# Designing a minibinder against a clostridial DUF3806 protein

The target is a DUF3806 domain-containing protein from Clostridia.

Target sequence: MGLFRKKQKDNPTALEMKSLAEKAVEHGKRFNYDFDYKRESIEELEEVLDKYEPATKKIYATDEEIWELSLIFGAYLGEVLLRTGLKHAGFVWVDENGIPILKKNEQTKVSPISKVFKRLKNGKEDNIKPFFDIGICIAQQESKFKIK

Starting binder: MSKKLRRLLILLSIMDDIIMVSNKNAKDLKKEMKKVLKEYKKYFKILKKLKKKGDKEAYDDLVDKLTKKAKKQIEKFLKEMGIDAKDFIKYVDK

Predicted structure:
């Protein structure tokens, strides 16, 4: 039975996010970055976002246009989070009211797409690295949780 | 913008990042964060008035005070989440 299913068809949101993350890899190549889904690439992603910020401000890009970039780069950020620890901690992509998020339960959620949107709207002060580090810390805590 | 103000804005961004990475305390943390952000909104109105007056000394003093307060608040919120604040000093220091 499992052999008849594509590995990704159980979670269509996750399939979409993986596809969008690959588009982020293509954008990284344009700037000579190799987005390899390792945590160190988050610094490269921040640099790429910095290059896109002038374009979004210069042309007065609509929120819809900025959101499209946020889906691409936020999907990549989320995929790095998953591979660095959130998948092991039990996080999965879900569509929550039209917005993809990484969710373990109703109390434990990580929103990388929204974070990238803030970064592109607000600038360097909203850089993604602290957000990434907080996410990893939460995943480590959730993985080590034991009933006491 | 000044280096001091930039540091304060980074700290406020980290506070907001804390609630974007919710955990079991997210409901109470989010409520407390909304109250904290209202306080900073009031202080930014004061900063705007001080800048219009050209009162650089009072402006810088208030930014320094708010920066120290924000660092303590971040440490408190991270502790409530069970996270060691040492990992985040690098984003606010220097």
């Amino acid at each position: 039975m499992g052999l008849f299913r594509k590995k990704q068809k159980d979670n269509p949101t996750a399939l979409e996010m993986k596809s969008l993350a690959e588009k982020a890899v293509e954008h990284g190549k344009r700037f000579n970055y190799d987005f390899d889904y390792k945590r160190e690439s988050i610094e490269e992603l921040e640099e790429v976002l910095d290059k896109y910020e002038p374009a979004t401000k210069k042309i007065y890009a609509t929120d819809e246009e900025i959101w499209e970039l946020s889906l691409i780069f936020g999907a990549y950020l989320g995929e790095v989070l998953l591979r660095t620890g959130l998948k092991h901690a039990g996080f999965v992509w879900v569509d929550e009211n039209g917005i993809p998020i990484l969710k373990k339960n109703e109390q434990t959620k990580v929103s990388p797409i929204s974070k990238v949107f803030k970064r592109l709207k607000n600038g360097k002060e909203d850089n993604i690295k602290p957000f990434f580090d907080i996410g990893i810390c939460i995943a480590q805590q959730e993985s080590k949780f034991k009933i006491k | 913008m000044s280096k001091k103000l930039r540091r304060l804005l980074i700290l406020l961004s980290i506070m907001d990042d804390i609630i974007m990475v919710s955990n079991k305390n997210a409901k109470d943390l989010k409520k407390e964060m909304k109250k904290v952000l209202k306080e900073y909104k009031k202080y930014f109105k004061i900063l705007k008035k001080l800048k219009k007056k050209g009162d650089k000394e009072a402006y810088d003093d208030l930014v320094d005070k708010l920066t120290k307060k924000a660092k303590k608040q971040i440490e408190k919120f991270l502790k409530e989440m069970g996270i060691d604040a040492k990992d985040f000093i690098k984003y606010v220091d220097k």

All structures and binding effects here are predicted by computation, not measured in a laboratory.

## 1. N25L

Before N25L goes on an order sheet, is it predicted to hurt binding?

Result: No, it is essentially neutral. Neither asparagine nor leucine makes lasting contact with the target from this binder loop position. The starting design remains the template, the best design so far, on which each new mutant is built.

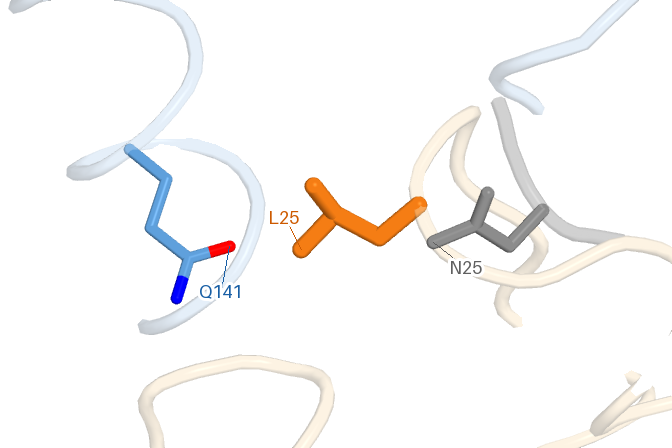
N25L is shown with target Gln141, with the old side chain gray, the new one orange and the target blue. Each close-up shows one of several predicted models, with close polar atoms joined by dashes; the discussion ignores those that don't recur across predictions.

## 2. V21I

Is V21I a gain or a loss for predicted binding?

Result: Seemingly a gain. In the binder's loop, Val21 and Ile21 both rest against target Val110, Phe131, Ile134 and Ile138. Isoleucine's extra carbon probably fills this hydrophobic patch more completely. Binder Asp16 also gains packing against target Lys118. This mutant becomes the template.

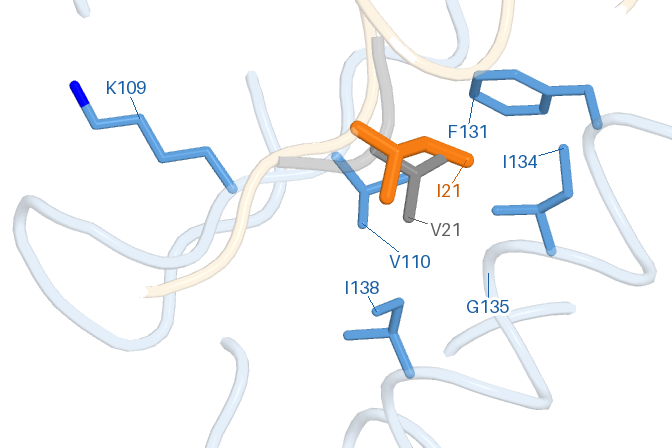
V21I is shown with target Val110, Phe131, Ile134 and Ile138.

## 3. M81N+G82H

Is modelled binding impaired by M81N+G82H?

Result: Yes, impaired. Met81, in binder helix 3, lies against target Ile138, and the backbone of neighboring Gly82 hydrogen-bonds to target Gln141. Their replacements only graze the target. Lost hydrophobic contact or lost glycine flexibility could be responsible, and neither mutation is kept.

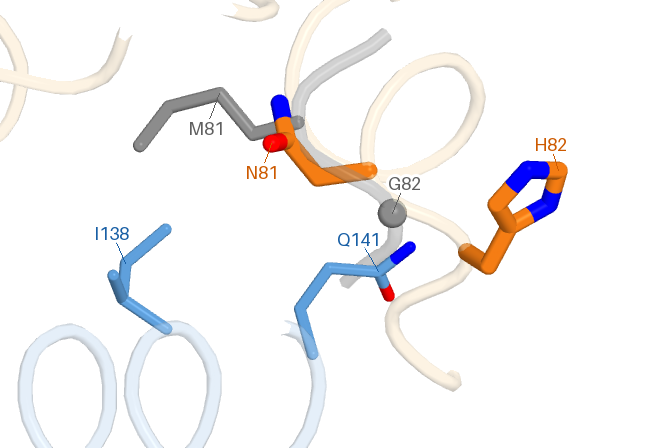
M81N+G82H is shown with target Ile138 and Gln141, with the old binder laid onto the new pose.

## 4. Y91L

What does Y91L do to the predicted interaction?

Result: It loosens it greatly. Tyr91, in binder helix 4, leans on target Lys129 and Pro130 and hydrogen-bonds to Asp133. Leucine hardly reaches Asp133, which suggests that the site needs tyrosine's broad ring, its hydroxyl or both. Tyr91 stays.

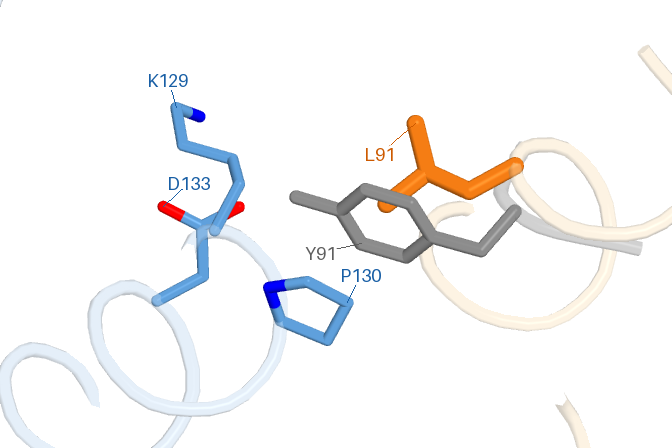
Y91L is shown with target Lys129, Pro130 and Asp133.

## 5. F88L+K90H

Would F88L+K90H make predicted binding worse or better?

Result: Worse. In binder helix 4, Leu88 touches target Asp133 and Ile134 as Phe88 does, but His90 gives up the salt bridge between Lys90 and target Asp133. That loss is a plausible cause, though leucine's different shape may matter too. The template is unchanged.

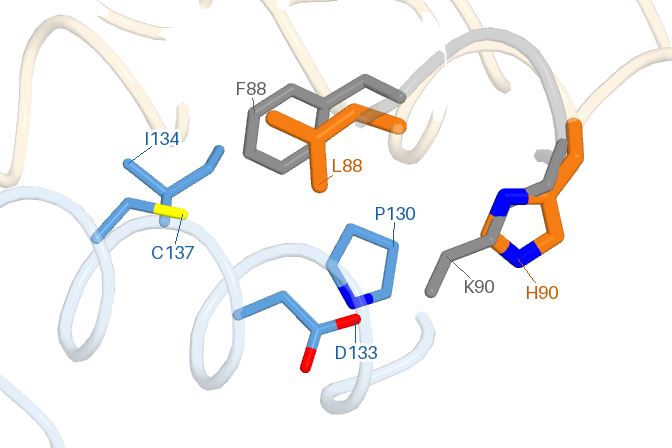
F88L+K90H is shown with target Pro130, Asp133, Ile134 and Cys137.

## 6. D17E

Relative to the template, would D17E be expected to raise or lower binding?

Result: Lower it, most likely by a lot. Asp17, in binder helix 1, sits against target Lys115 and Phe131 and forms salt bridges with Lys115 and Lys118. The mutant cannot be placed reliably on the target, so its contacts are unknown. Glutamate keeps the charge, so its extra length is the likely problem. Asp17 stays.

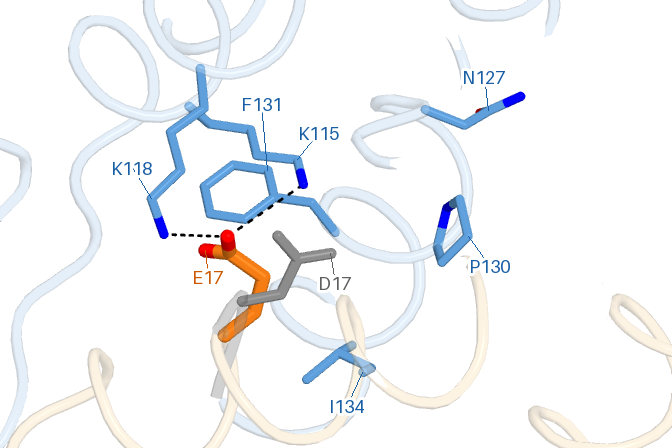
D17E is shown with target Lys115, Lys118 and Phe131.

## 7. A26S+F88I

Before anyone orders A26S+F88I, is it expected to hurt binding?

Result: No, it is predicted to help. Binder loop position 26 has no stable target contact either way. Ile88 keeps phenylalanine's partners, target Asp133 and Ile134, while binder Tyr91 gains packing against Asp133. Isoleucine may let helix 4 settle better, but neither mutation is tested alone. Both enter the template.

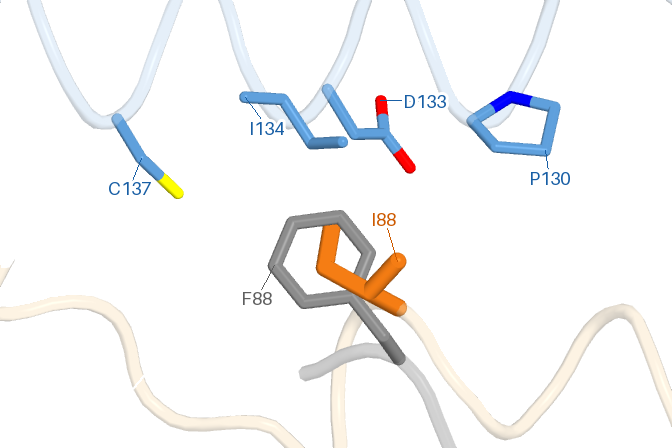
F88I is shown with target Pro130, Asp133, Ile134 and Cys137.

## 8. M20D+N25L

Is M20D+N25L a gain or a loss for computed binding?

Result: Seemingly a loss. Met20, in binder helix 1, stretches across target Ser114, Lys115, Lys118 and Phe131 and shares a backbone hydrogen bond with Ser111. Asp20 trades all this for a salt bridge to Lys118, and binder Ser22 loses its backbone bond to target Lys109. Since N25L alone is neutral in an earlier template, M20D is the likelier cause. Neither is kept.

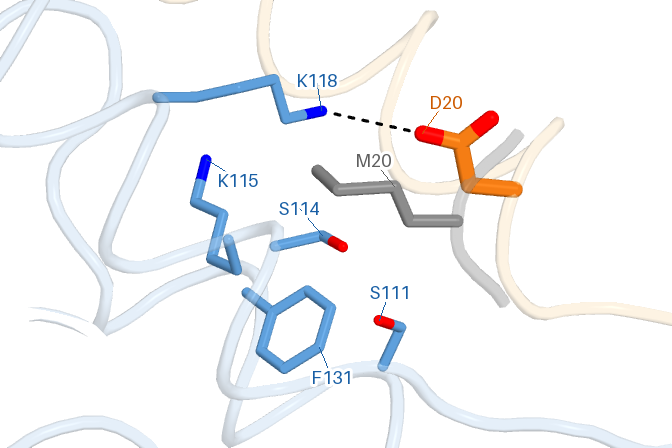
M20D is shown with target Ser111, Ser114, Lys115, Lys118 and Phe131.

## 9. I10N+Y91L

Is predicted binding impaired by I10N+Y91L?

Result: Yes, severely. Ile10, in binder helix 1, rests on target Glu125, which Asn10 only brushes. Binder Leu91 touches target Asp133 but loses tyrosine's hydrogen bond and its contacts with Lys129 and Pro130. Y91L is very damaging alone, so the share due to I10N is unclear. The template stands.

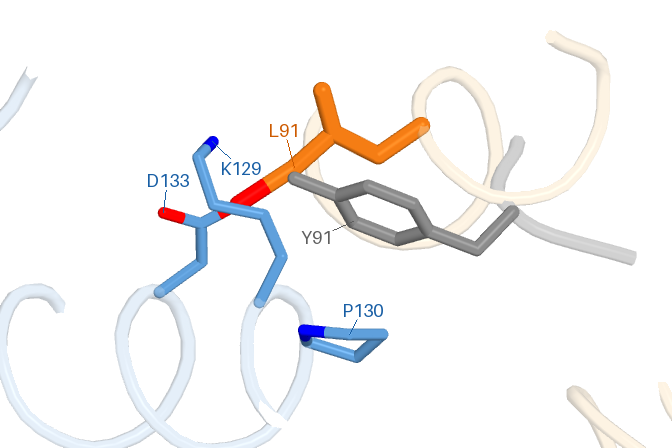
Y91L is shown with target Lys129, Pro130 and Asp133.

## 10. D17L+Y91R

What does D17L+Y91R do to the modelled interaction?

Result: It loosens it sharply. No trustworthy bound arrangement emerges. The binder loses the Asp17 charge that pairs with target Lys115, along with the Tyr91 ring that lies on target Lys129, Pro130 and Asp133. Either loss might be enough, and both mutations are dropped.

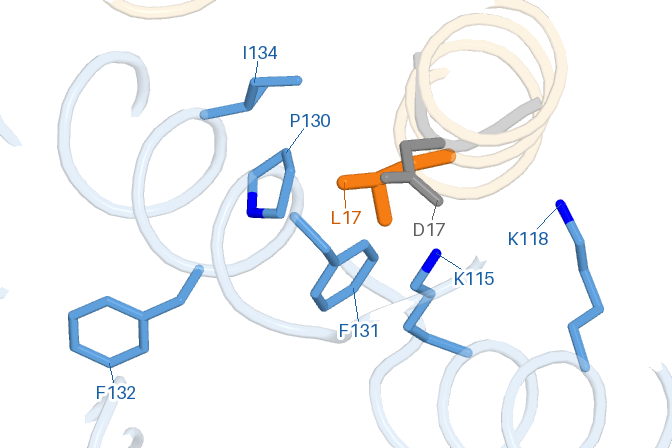
D17L is shown with target Lys115, Lys118 and Phe131, with the mutant laid onto the earlier design's pose.

## 11. M15G

Would M15G make computed binding worse or better?

Result: Better. Position 15, in binder helix 1, makes no persistent target contact with either residue. An unfavorable approach between binder Asp17 and target Asp126 disappears, but another appears between binder Lys94 and target Lys129. The contacts do not clearly explain the gain. M15G joins the template.

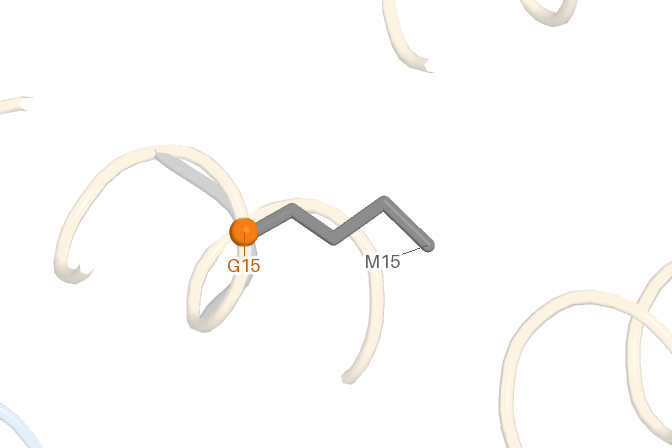
M15G is shown, with no target residue close enough to draw.

## 12. I88T

Relative to the template, would I88T be expected to raise or lower binding?

Result: Most likely lower it, and steeply. Binder Thr88 loses isoleucine's hold on target Asp133 and Ile134, and binder Tyr91 loses its hydrogen bond to Asp133. Threonine branches like isoleucine but is probably too small and polar to seat helix 4. Ile88 stays.

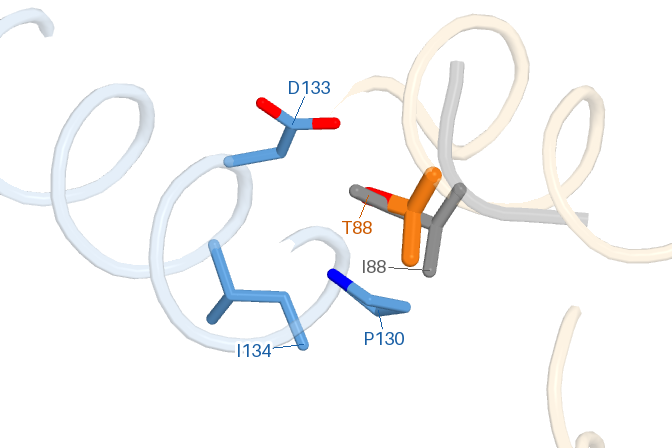
I88T is shown with target Pro130, Asp133 and Ile134.

## 13. I21F+I88V

Before I21F+I88V is ordered, is it predicted to hurt binding?

Result: Yes, predicted binding suffers badly. Binder Phe21 keeps isoleucine's hydrophobic partners and adds target Gly135, while binder Val88 retains target Ile134 but loses Asp133. The salt bridge from binder Arg6 to target Glu125 also goes. The ring may be too bulky or the valine too short; this pair cannot tell us which. Neither is kept.

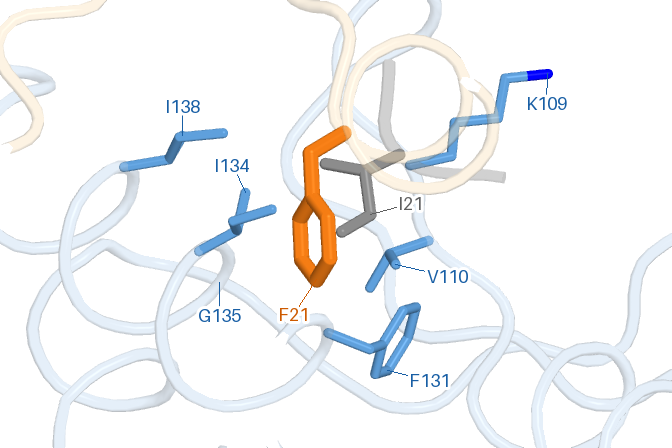
I21F is shown with target Val110, Phe131, Ile134, Gly135 and Ile138.

## 14. N23D+M81Q

Is N23D+M81Q a gain or a loss for modelled binding?

Result: Apparently a loss. In the binder's loop, Asn23 skims target Gln107, whereas Asp23 lies against target Ile138. Binder position 81 keeps its backbone hydrogen bond to target Gln141. Placing a charge against a hydrophobic side chain may be costly, but the contacts do not settle the cause. The template stands.

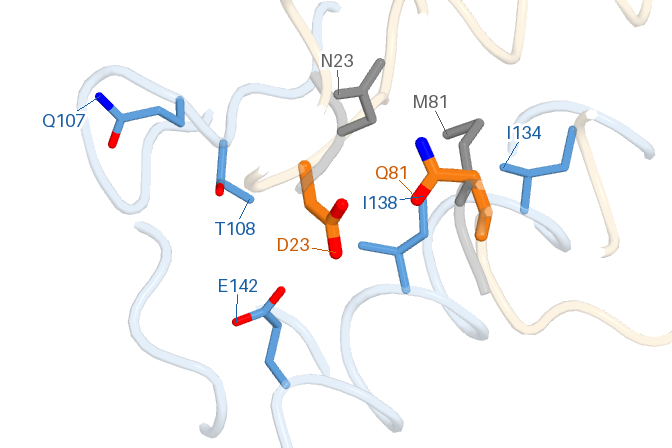
N23D+M81Q is shown with target Gln107, Thr108, Ile134 and Ile138.

## 15. I10T

Is computed binding impaired by I10T?

Result: No, it is preserved. Binder Thr10 makes only glancing contact with target Glu125, where Ile10 packs, and binder Arg6 loses its salt bridge to that glutamate. These contacts therefore seem to contribute little. With no gain, the template keeps Ile10.

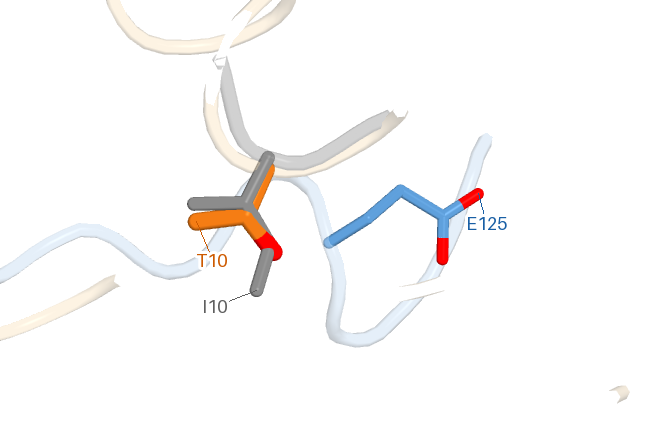
I10T is shown with target Glu125.

## 16. I18V+K27E

What does I18V+K27E do to the predicted interaction?

Result: Nothing notable; the interaction holds. Binder positions 18, in helix 1, and 27, in helix 2, have no consistent target contact before or after, which probably explains why even a charge reversal is tolerated. Neither mutation is carried forward.

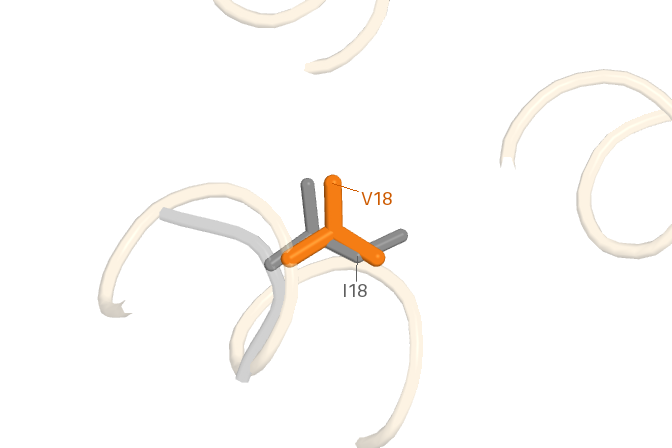
I18V is shown, with no target residue close enough to draw.

## 17. L9V

Would L9V make modelled binding worse or better?

Result: Neither better nor worse. In binder helix 1, Leu9 and Val9 both rest on target Glu125, so the shorter side chain appears sufficient. The template keeps Leu9.

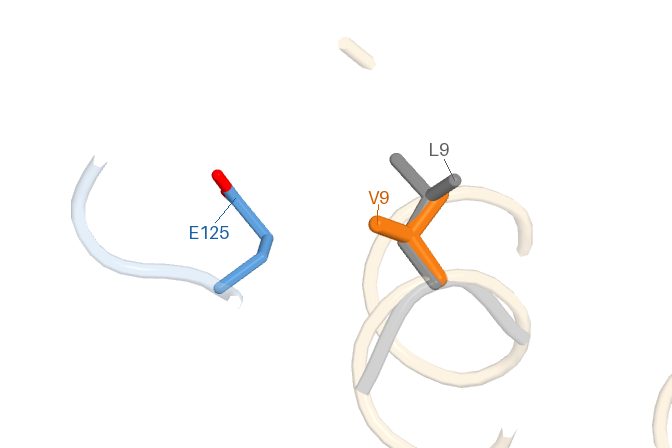
L9V is shown with target Glu125.

## 18. G82Q

Relative to the template, would G82Q be expected to raise or lower binding?

Result: Neither; predicted binding stays about the same. This binder loop position hydrogen-bonds to target Gln141 through its backbone, and glutamine preserves that bond. Glycine thus seems dispensable, which weakens the flexibility explanation for mutant 3. The template keeps Gly82.

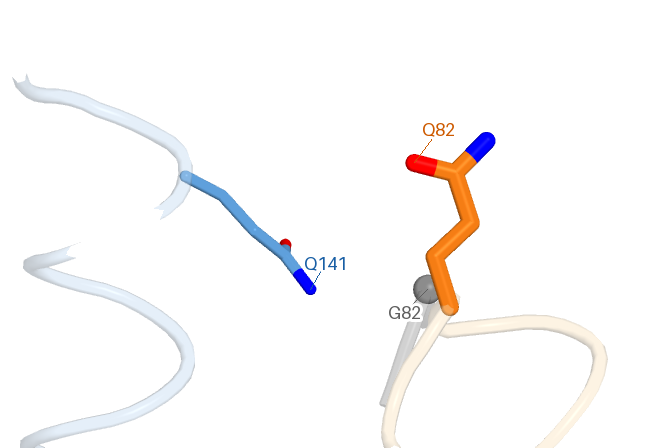
G82Q is shown with target Gln141.

## The final design and what this target wants

The best design carries M15G+V21I+A26S+F88I. It is predicted to bind far better than the start, with a confidently modelled interface.

Final binder: MSKKLRRLLILLSIGDDIIMISNKNSKDLKKEMKKVLKEYKKYFKILKKLKKKGDKEAYDDLVDKLTKKAKKQIEKFLKEMGIDAKDIIKYVDK

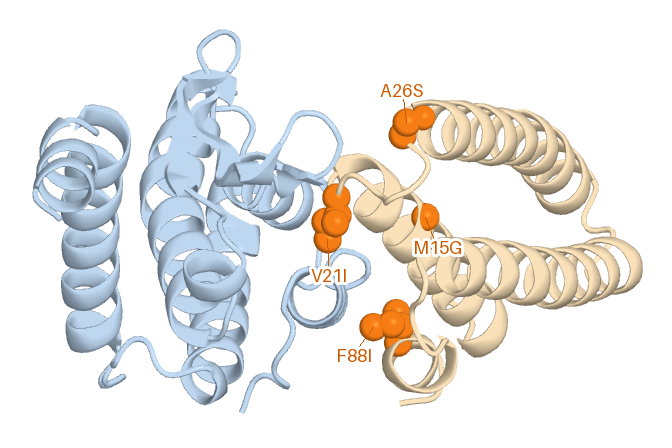
The final complex shows the target in pale blue and the binder in pale orange, with side chains that differ from the start as orange spheres.

The predictions favor a well-fitted hydrophobic center. Binder Ile21 covers target Val110, Phe131, Ile134 and Ile138, beside the long, flexible Met20. Binder helix 4 supplies hydrophobic Ile88 against target Asp133 and Ile134, and aromatic Tyr91, which both packs and hydrogen-bonds. At binder position 17, the short, acidic aspartate is favored opposite target Lys115. Gly15 also helps, for unclear reasons.

The predictions argue against glutamate at binder position 17, threonine at 88, leucine at 91 and probably aspartate at 20. Phe21, Val88 and polar replacements for Met81 are suspect, but appear only in double mutants. Binder positions 9, 10, 18, 25, 27 and 82 each tolerate at least one substitution without a predicted gain.